Engineer: The target is a DUF6197 family protein from Mycobacteroides chelonae.

Target sequence: MSEKTVVEILEGGLDYLRKNGWRRGDFGYENPGDTCKAFALGAIYAAGEVPAGNFWGSPINIRSAVHCLNDELPSNAHGSVTYFNDAIAKRRRDVERVFARAIKKAKLDAAESATQTVEAA

Starting binder sequence: MSDEHEKIDIVVSIDPGLRMIIILEKDGKLLAKQILQLKVKVSDRLVGEYAEQALMHVKKDPTLRFEVKLLSLDRKTRTYRFRATRLPPQ

A model of the two together, with the target as the first chain:
Amino acid sequence: MSEKTVVEILEGGLDYLRKNGWRRGDFGYENPGDTCKAFALGAIYAAGEVPAGNFWGSPINIRSAVHCLNDELPSNAHGSVTYFNDAIAKRRRDVERVFARAIKKAKLDAAESATQTVEAA
Amino acid sequence: MSDEHEKIDIVVSIDPGLRMIIILEKDGKLLAKQILQLKVKVSDRLVGEYAEQALMHVKKDPTLRFEVKLLSLDRKTRTYRFRATRLPPQ
């Protein structure tokens, strides 16, 4: 089984929210195969095909995807997508916009890394 | 080897008005304090994610790994005590 990239995880999370729905106050998603409404990080765990709730023990690309989301938050979210999801976002589209910004940034970062690798070769 | 088992204490409390306070300490010293005003009730499971996110802002290096374990929950004060223990790289 090949590892998913940060971009693939972020895109998969956005797709999960669009397909299955969004919620507050709980994960919604717990284990691979679930299709329940999920909060933002539930969607990330779903895209990574891992159980919810073990952030610091999850694969590095899942942790990096969450960092990307956190970097795109408004300042009143205090750098926490979990807090943004539960207290700032008014509707699913607000969370989707954060995902979209994170995807754009992650694609730019991936393109820059590919350029540096080609130059080193 | 001693640095591989770094331990951080994380205490989360939520009052009846849904004000969440998160305190992170290492070796008795304050690392960070966050005060968050929630607008919805959150599950015990999701409180753990708030603790992990708070640690993430203190430890921004994505190559770090920790085991974050709930040590106790006092339901009368709604206070959660977590211990984050640094794991070896991998």
């Amino acid at each position: 089984m090949s590892e998913k990239t940060v971009v693939e995880i972020l895109e998969g999370g956005l797709d999960y929210l669009r397909k299955n729905g969004w919620r507050r106050g709980d994960f919604g998603y717990e284990n691979p195969g679930d299709t329940c409404k999920a909060f933002a990080l539930g969607a990330i765990y779903a895209a990574g095909e891992v159980p919810a709730g073990n952030f610091w023990g999850s694969p590095i690309n899942i942790r990096s995807a969450v960092h990307c989301l956190n970097d795109e938050l408004p300042s009143n979210a205090h750098g926490s997508v979990t807090y943004f999801n539960d207290a700032i976002a008014k509707r699913r589209r607000d969370v989707e916009r954060v995902f979209a910004r994170a995807i754009k940034k992650a694609k730019l970062d991936a393109a820059e890394s590919a350029t540096q690798t080609v130059e080193a070769a | 080897m001693s640095d591989e088992h770094e331990k951080i204490d994380i205490v989360v409390s939520i009052d009846p008005g849904l004000r969440m306070i998160i305190i992170l300490e290492k070796d008795g010293k304050l690392l960070a304090k966050q005060i968050l005003q929630l607008k919805v009730k959150v599950s015990d499971r999701l409180v753990g994610e708030y603790a992990e996110q708070a640690l993430m802002h203190v430890k921004k290096d994505p190559t770090l790994r920790f085991e974050v374990k709930l040590l106790s929950l006092d339901r009368k004060t709604r206070t959660y005590r977590f211990r984050a223990t640094r794991l070896p790289p991998q």

All structures and changes in binding here are predicted, not measured.

Does Val42Ser in the binder make binding stronger or weaker?

Analyst: Weaker, by prediction. This loop valine lightly touches the target's Gly25 and Asp86, while serine grazes only Gly25. Nearby, binder Ser43 loses its backbone hydrogen bond to target Gly25, and binder Val40 and Leu46 lose contact with target Arg24 and Asp26, respectively. Valine may help hold the loop in position.

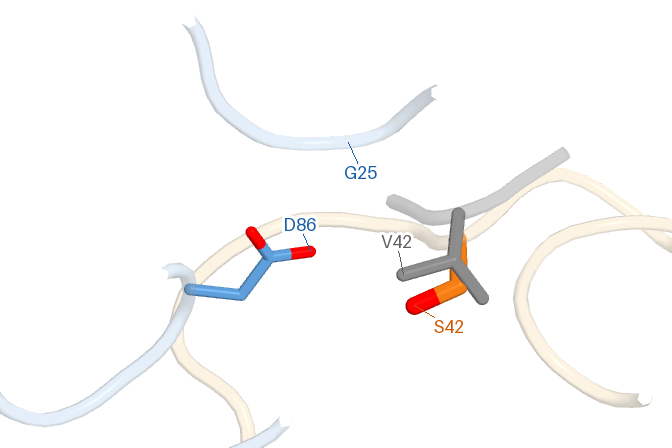
Val42Ser is shown with the old side chain in gray, the new one in orange, and target Gly25 and Asp86 in blue. Each close-up shows one of several predicted models, with close polar atoms joined by dashes; a bond that most other predictions lack is treated as absent in the text.

Engineer: Does Arg65Glu improve binding, or is it a liability?

Analyst: Neither; it is predicted to be neutral. The loop arginine skims the target's Trp56 and Arg63, and glutamate forms a salt bridge with that Arg63. However, binder Gln53 loses its hydrogen bond to target Asn70, which may offset the gain.

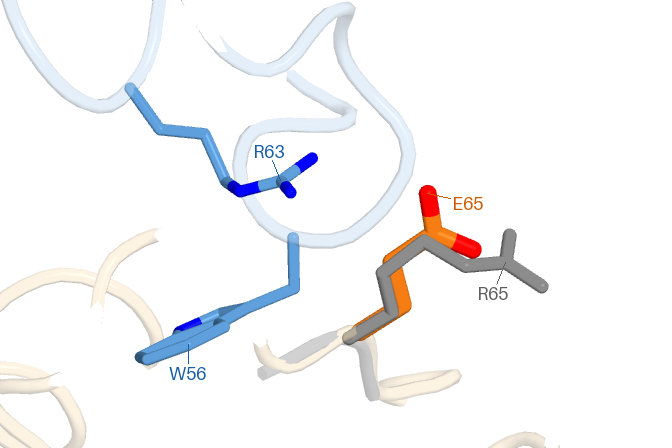
Arg65Glu is shown beside target Trp56 and Arg63.

Engineer: Can the Arg75Glu mutant out-bind the parent sequence?

Analyst: Yes, it is predicted to, and it becomes the parent sequence. Neither side chain at this loop position makes lasting contact with the target, so the contacts do not explain the gain.

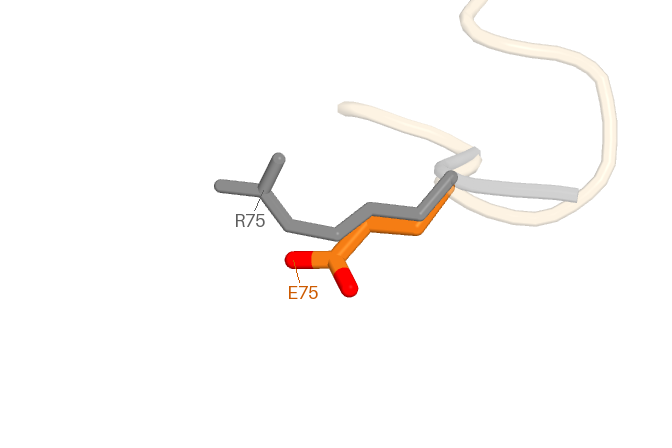
Arg75Glu is shown with no target residue near enough to draw.

Engineer: With Arg45Lys, Leu46Ser and Leu64Ile together, is binding stronger or weaker?

Analyst: Weaker, as modelled. In the binder's first helix, Lys45 keeps arginine's contact with target Phe27 and salt bridge to Glu30, but drops the hydrogen bond to the Ala52 backbone. Binder Leu46 rests against the target's Gly25, Asp26, Phe27 and Phe39, a patch serine hardly reaches. In a binder loop, Ile64 loses a backbone hydrogen bond to target Arg63. Any of these losses could contribute.

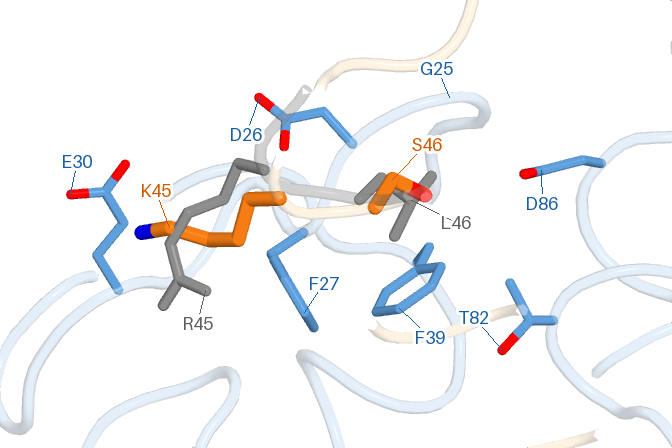
Arg45Lys and Leu46Ser are shown with target residues including Phe27, Glu30 and Phe39.

Engineer: Is Leu55Pro an improvement or a liability?

Analyst: A predicted liability. Leucine in the first helix lies against target Trp56, which proline only brushes. Binder Lys59 also loses that tryptophan, although binder Arg65 gains it. Proline lacks the backbone hydrogen that a helix needs for bonding, so it may distort this stretch as well as reduce packing.

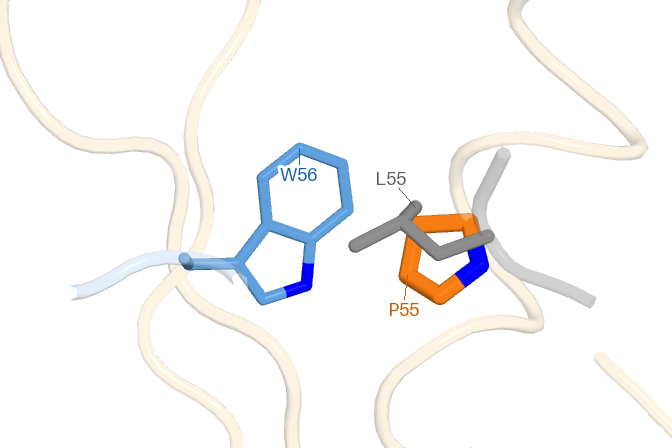
Leu55Pro is shown next to target Trp56.

Engineer: Can Asp61Thr beat the parent sequence?

Analyst: No, the predictions have them tied. The loop aspartate has no stable target contact, and threonine makes only a glancing one with target Trp56, apparently too little to matter.

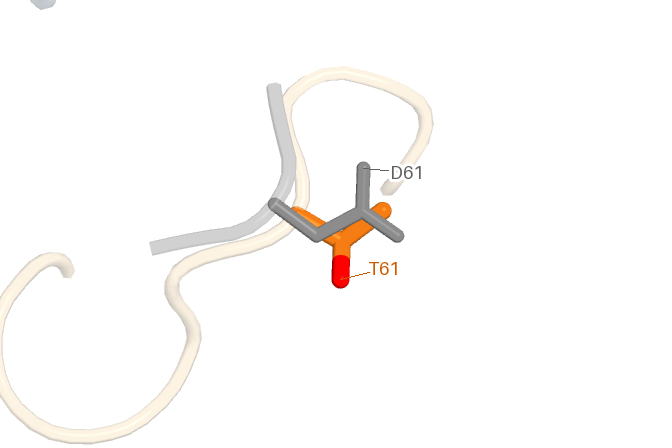
Asp61Thr is shown with no target residue in drawing range.

Engineer: Which word fits the Leu46Tyr mutant's binding, stronger or weaker?

Analyst: Stronger, by prediction, so the substitution joins Arg75Glu in the parent sequence. Tyrosine keeps leucine's contacts with target Gly25, Asp26, Phe27 and Phe39, extends to Thr82 and Asp86, and hydrogen-bonds to Asp86. The ring probably suits the two phenylalanines while the hydroxyl suits the acid. That seems to outweigh the hydrogen bonds lost from binder Arg45 to target Ala52 and from binder Glu49 to target Tyr45.

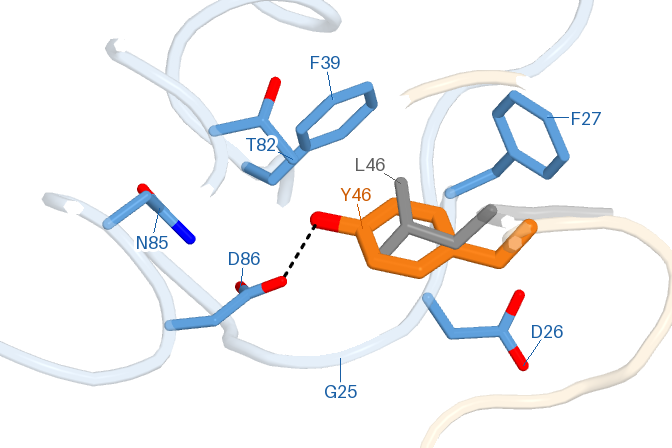
Leu46Tyr is shown among target residues including Phe27, Phe39, Thr82 and Asp86.

Engineer: Does Leu55Met help binding or hurt it?

Analyst: Neither; computed binding is about equal, and the parent sequence keeps leucine. Both side chains sit against target Trp56. Unlike proline, methionine is comfortable in a helix, which may be why it can stand in.

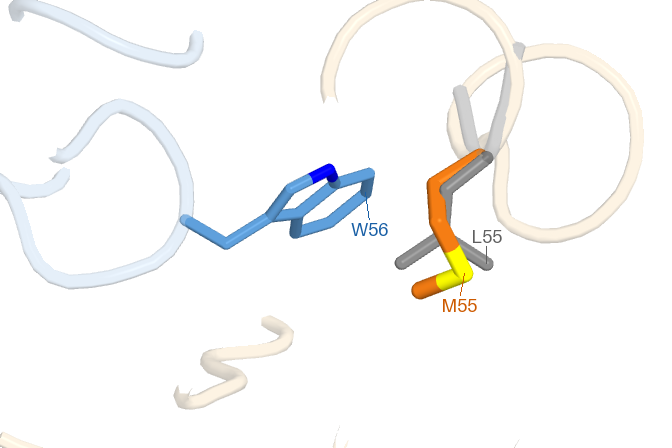
Leu55Met is shown alongside target Trp56.

Engineer: Can the Glu4Ser mutant out-bind the parent sequence?

Analyst: No, it is a predicted tie. This loop position near the binder's amino terminus has no persistent target contact with either residue.

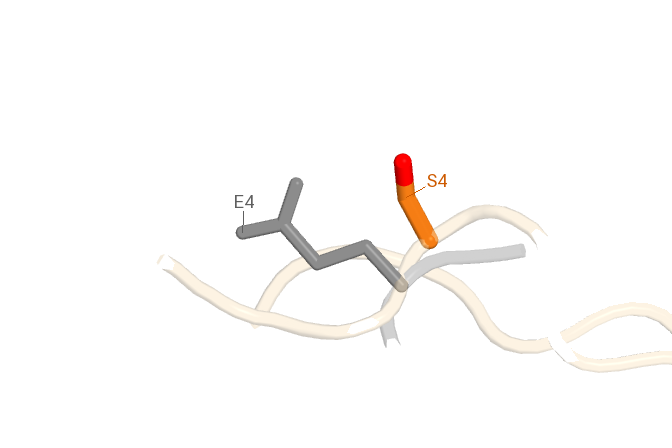
Glu4Ser is shown without target residues, as none is close enough.

Engineer: Do Leu36Met, Glu49Ser and Gln53Glu make binding stronger or weaker?

Analyst: Neither; it is modelled as about equal. On the binder's third strand, Met36 keeps target Tyr83 but loses His78. In the helix, Ser49 keeps target Phe27 and trades Phe39 for a hydrogen bond to Thr82. Binder Glu53 gives up the bond to target Asn70 and adds bonds to Ser80 and Thr82. Elsewhere, binder Met56 and Phe66 each lose an interaction with target Trp56, so gains and losses may cancel.

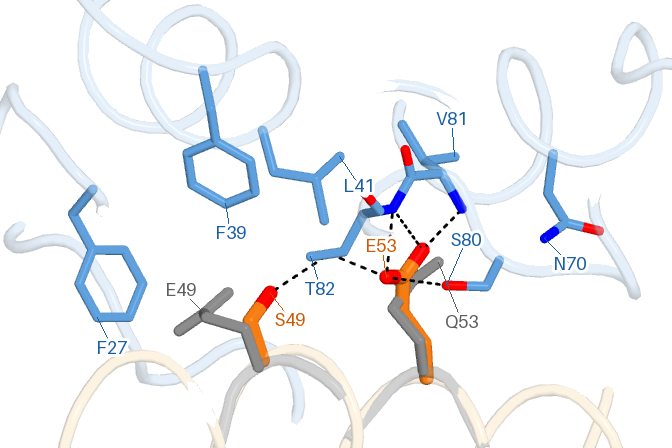
Gln53Glu and Glu49Ser are shown with target residues including Phe27, Asn70, Ser80 and Thr82.

Engineer: Do Val40Glu, Tyr50His and Phe66Met improve binding, or are they a liability?

Analyst: Together they are a predicted liability. The binder's loop residue Glu40 adds a salt bridge to target Arg24, and its helical His50 retains tyrosine's contacts with target Thr82, Tyr83 and Asp86. On the fourth strand, Met66 still touches target Trp56 but loses the backbone hydrogen bond to it. Binder Lys39 also comes close to the similarly charged target Arg24. No single substitution can be blamed.

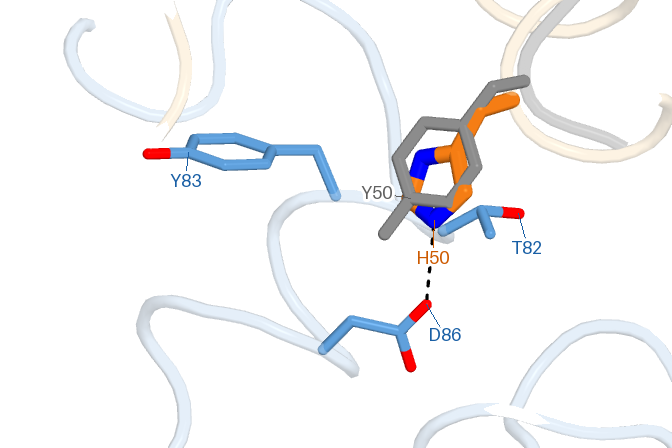
Tyr50His is shown with target Thr82, Tyr83 and Asp86.

Engineer: Can the mutant with Leu38Met, Tyr46Phe and Phe66His outdo the parent sequence?

Analyst: No, its predicted binding falls short. Binder Met38 preserves the loop's contact with target Tyr83, and binder His66 preserves both packing and backbone bonding with target Trp56. Binder Phe46 covers most of tyrosine's patch but, lacking the hydroxyl, loses target Asp86. That is a plausible cause, though this mutant does not isolate it.

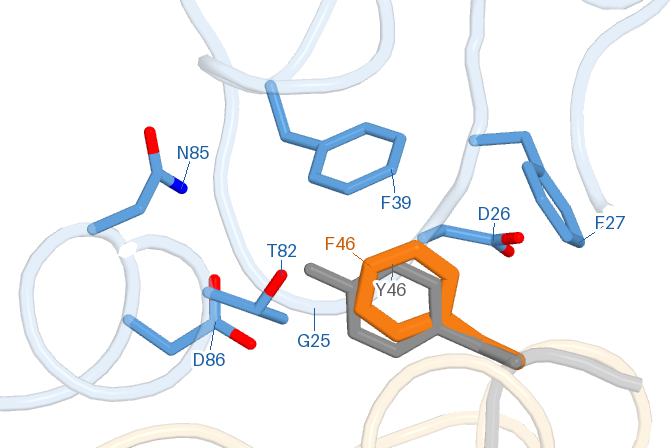
Tyr46Phe is shown amid target residues including Phe27, Phe39 and Asp86.

Engineer: With Tyr46Ser alone, is binding stronger or weaker?

Analyst: Far weaker, by prediction. Serine has only faint contact with the target's Gly25, Asp26, Phe27, Phe39, Thr82 and Asp86, all of which tyrosine presses against, and the Asp86 hydrogen bond disappears. The hydroxyl apparently needs a side chain large enough to fill the space and carry it to its partner.

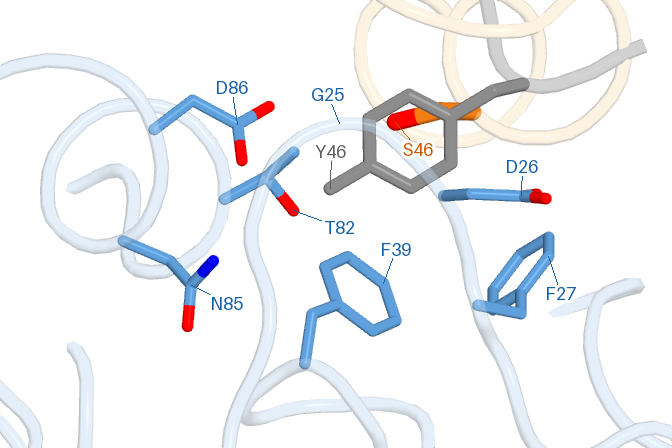
Tyr46Ser is shown with target residues including Gly25, Phe27, Thr82 and Asp86.

Engineer: Is Val42Trp a benefit or a liability?

Analyst: A liability, as computed. The larger side chain contacts only target Gly25, as valine does in the current parent sequence. Elsewhere, binder Tyr50 loses packing against target Asp86 and binder Gln53 against target Ser80, while binder Arg45 and Glu52 gain hydrogen bonds. These mixed changes give no clear explanation.

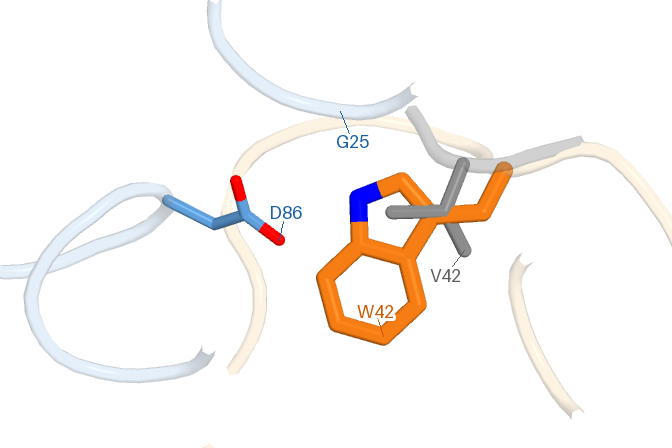
Val42Trp is shown near target Gly25 and Asp86.

Engineer: Can a mutant with Lys33Glu, Lys39Pro and Leu55Met out-bind the parent sequence?

Analyst: Yes, it is expected to, and all three substitutions are carried forward. Binder position 33, on the third strand, has no lasting target contact before or after. In the loop, Pro39 adds target Asp86 to lysine's contact with Ala87, and may stiffen the backbone. Binder Met55 stays against target Trp56 and is neutral when tried alone, which hints at the other two without settling the credit. Binder Gln34 and Glu49 gain hydrogen bonds to target His78 and Tyr45, respectively, while binder Leu38, Val40 and Ser43 lose contacts.

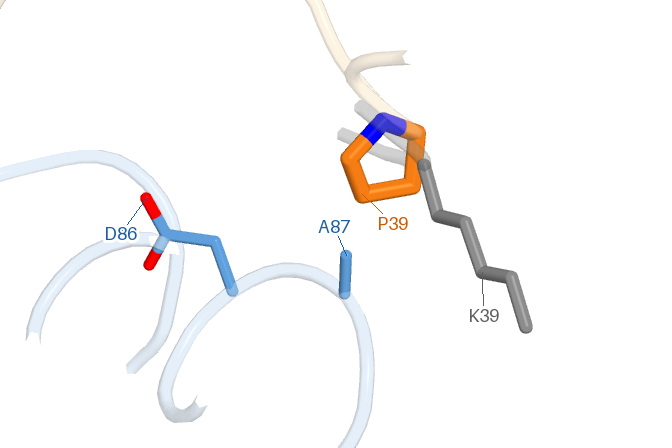
Lys39Pro is shown beside target Asp86 and Ala87.

Engineer: Does the Tyr46Gln mutant bind more strongly or more weakly?

Analyst: More weakly, as modelled. Glutamine still hydrogen-bonds to target Asp86 but no longer lies against Phe27, and binder Gln53 loses its bonds to target Asn70 and Val81. Some binder loop contacts return, yet the Asp86 bond seems insufficient without tyrosine's broad ring.

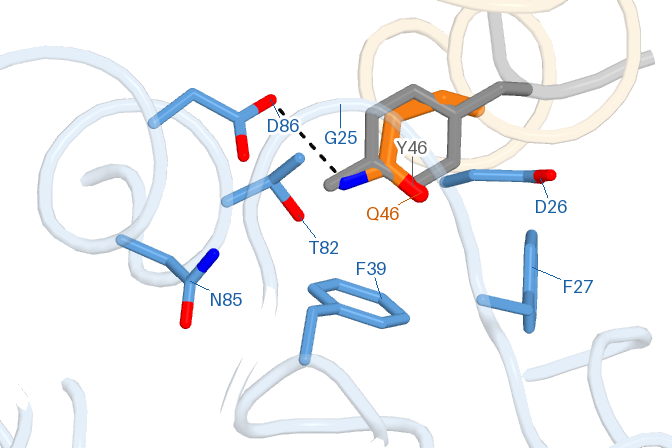
Tyr46Gln is shown among target residues including Asp26, Phe27, Phe39 and Asp86.

Engineer: Do Tyr46His, Glu49Ala and Met56Phe improve binding or impair it?

Analyst: They are predicted to impair it. All sit in the binder's first helix. His46, like glutamine, keeps the bond to target Asp86 but loses Phe27. Ala49 cannot make glutamate's hydrogen bond to target Tyr45. Phe56 meets the same target residues as methionine: Phe55, Trp56, His67 and Asn70. The contacts point toward the first two substitutions, but their effects are not separated.

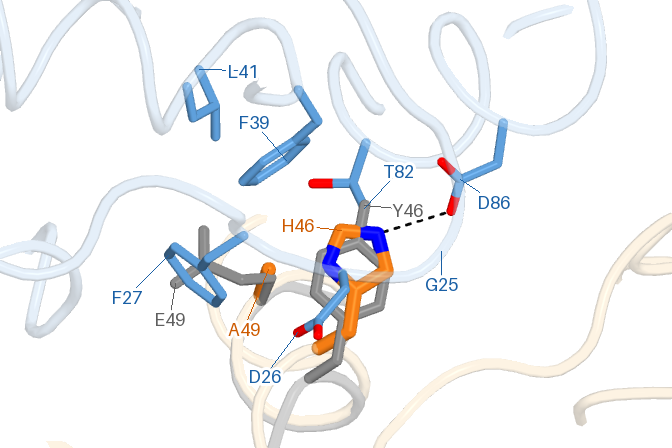
Tyr46His and Glu49Ala are shown with target residues including Phe27, Phe39, Leu41 and Asp86.

Engineer: Which design is best overall?

Analyst: The one carrying Lys33Glu, Lys39Pro, Leu46Tyr, Leu55Met and Arg75Glu. It is predicted to bind far better than the starting design, and its interface is modelled with confidence.

Final binder sequence: MSDEHEKIDIVVSIDPGLRMIIILEKDGKLLAEQILQLPVKVSDRYVGEYAEQAMMHVKKDPTLRFEVKLLSLDEKTRTYRFRATRLPPQ

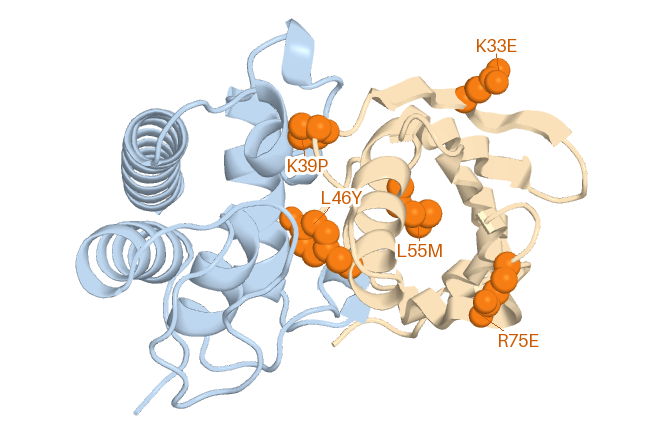
The whole final complex is shown with the target in pale blue, the binder in pale orange, and side chains that differ from the start as orange spheres.

Engineer: What does this target want from a binder?

Analyst: The predictions favor a helix that spans two aromatic patches on the target, one at Phe27 and Phe39, the other at Phe55 and Trp56. The clearest preference is tyrosine at binder position 46, which both covers the first patch and hydrogen-bonds to target Asp86. Leucine and glutamine each do only part of that job, and serine almost none.

At target Trp56, the predictions favor hydrophobic side chains, with leucine or methionine at binder position 55 accompanied by Met56, Phe66 and Val68. The best design also keeps polar links from the helix: Arg45 to target Glu30, Glu49 to target Tyr45, Tyr50 to target Asp86, Glu52 to the target backbone at Phe55 and Trp56, and Gln53 to target Asn70. Binder positions 49 and 53 tolerate at least one other polar pairing.

In the loop before the helix, valine is favored at binder position 42 over serine or tryptophan. Binder Glu75 helps for reasons the contacts do not reveal, while Glu33 and Pro39 are supported only in combination with Met55. The predictions argue against proline at binder position 55, against shrinking Tyr46, and against assuming that an added salt bridge will pay off when other contacts are lost.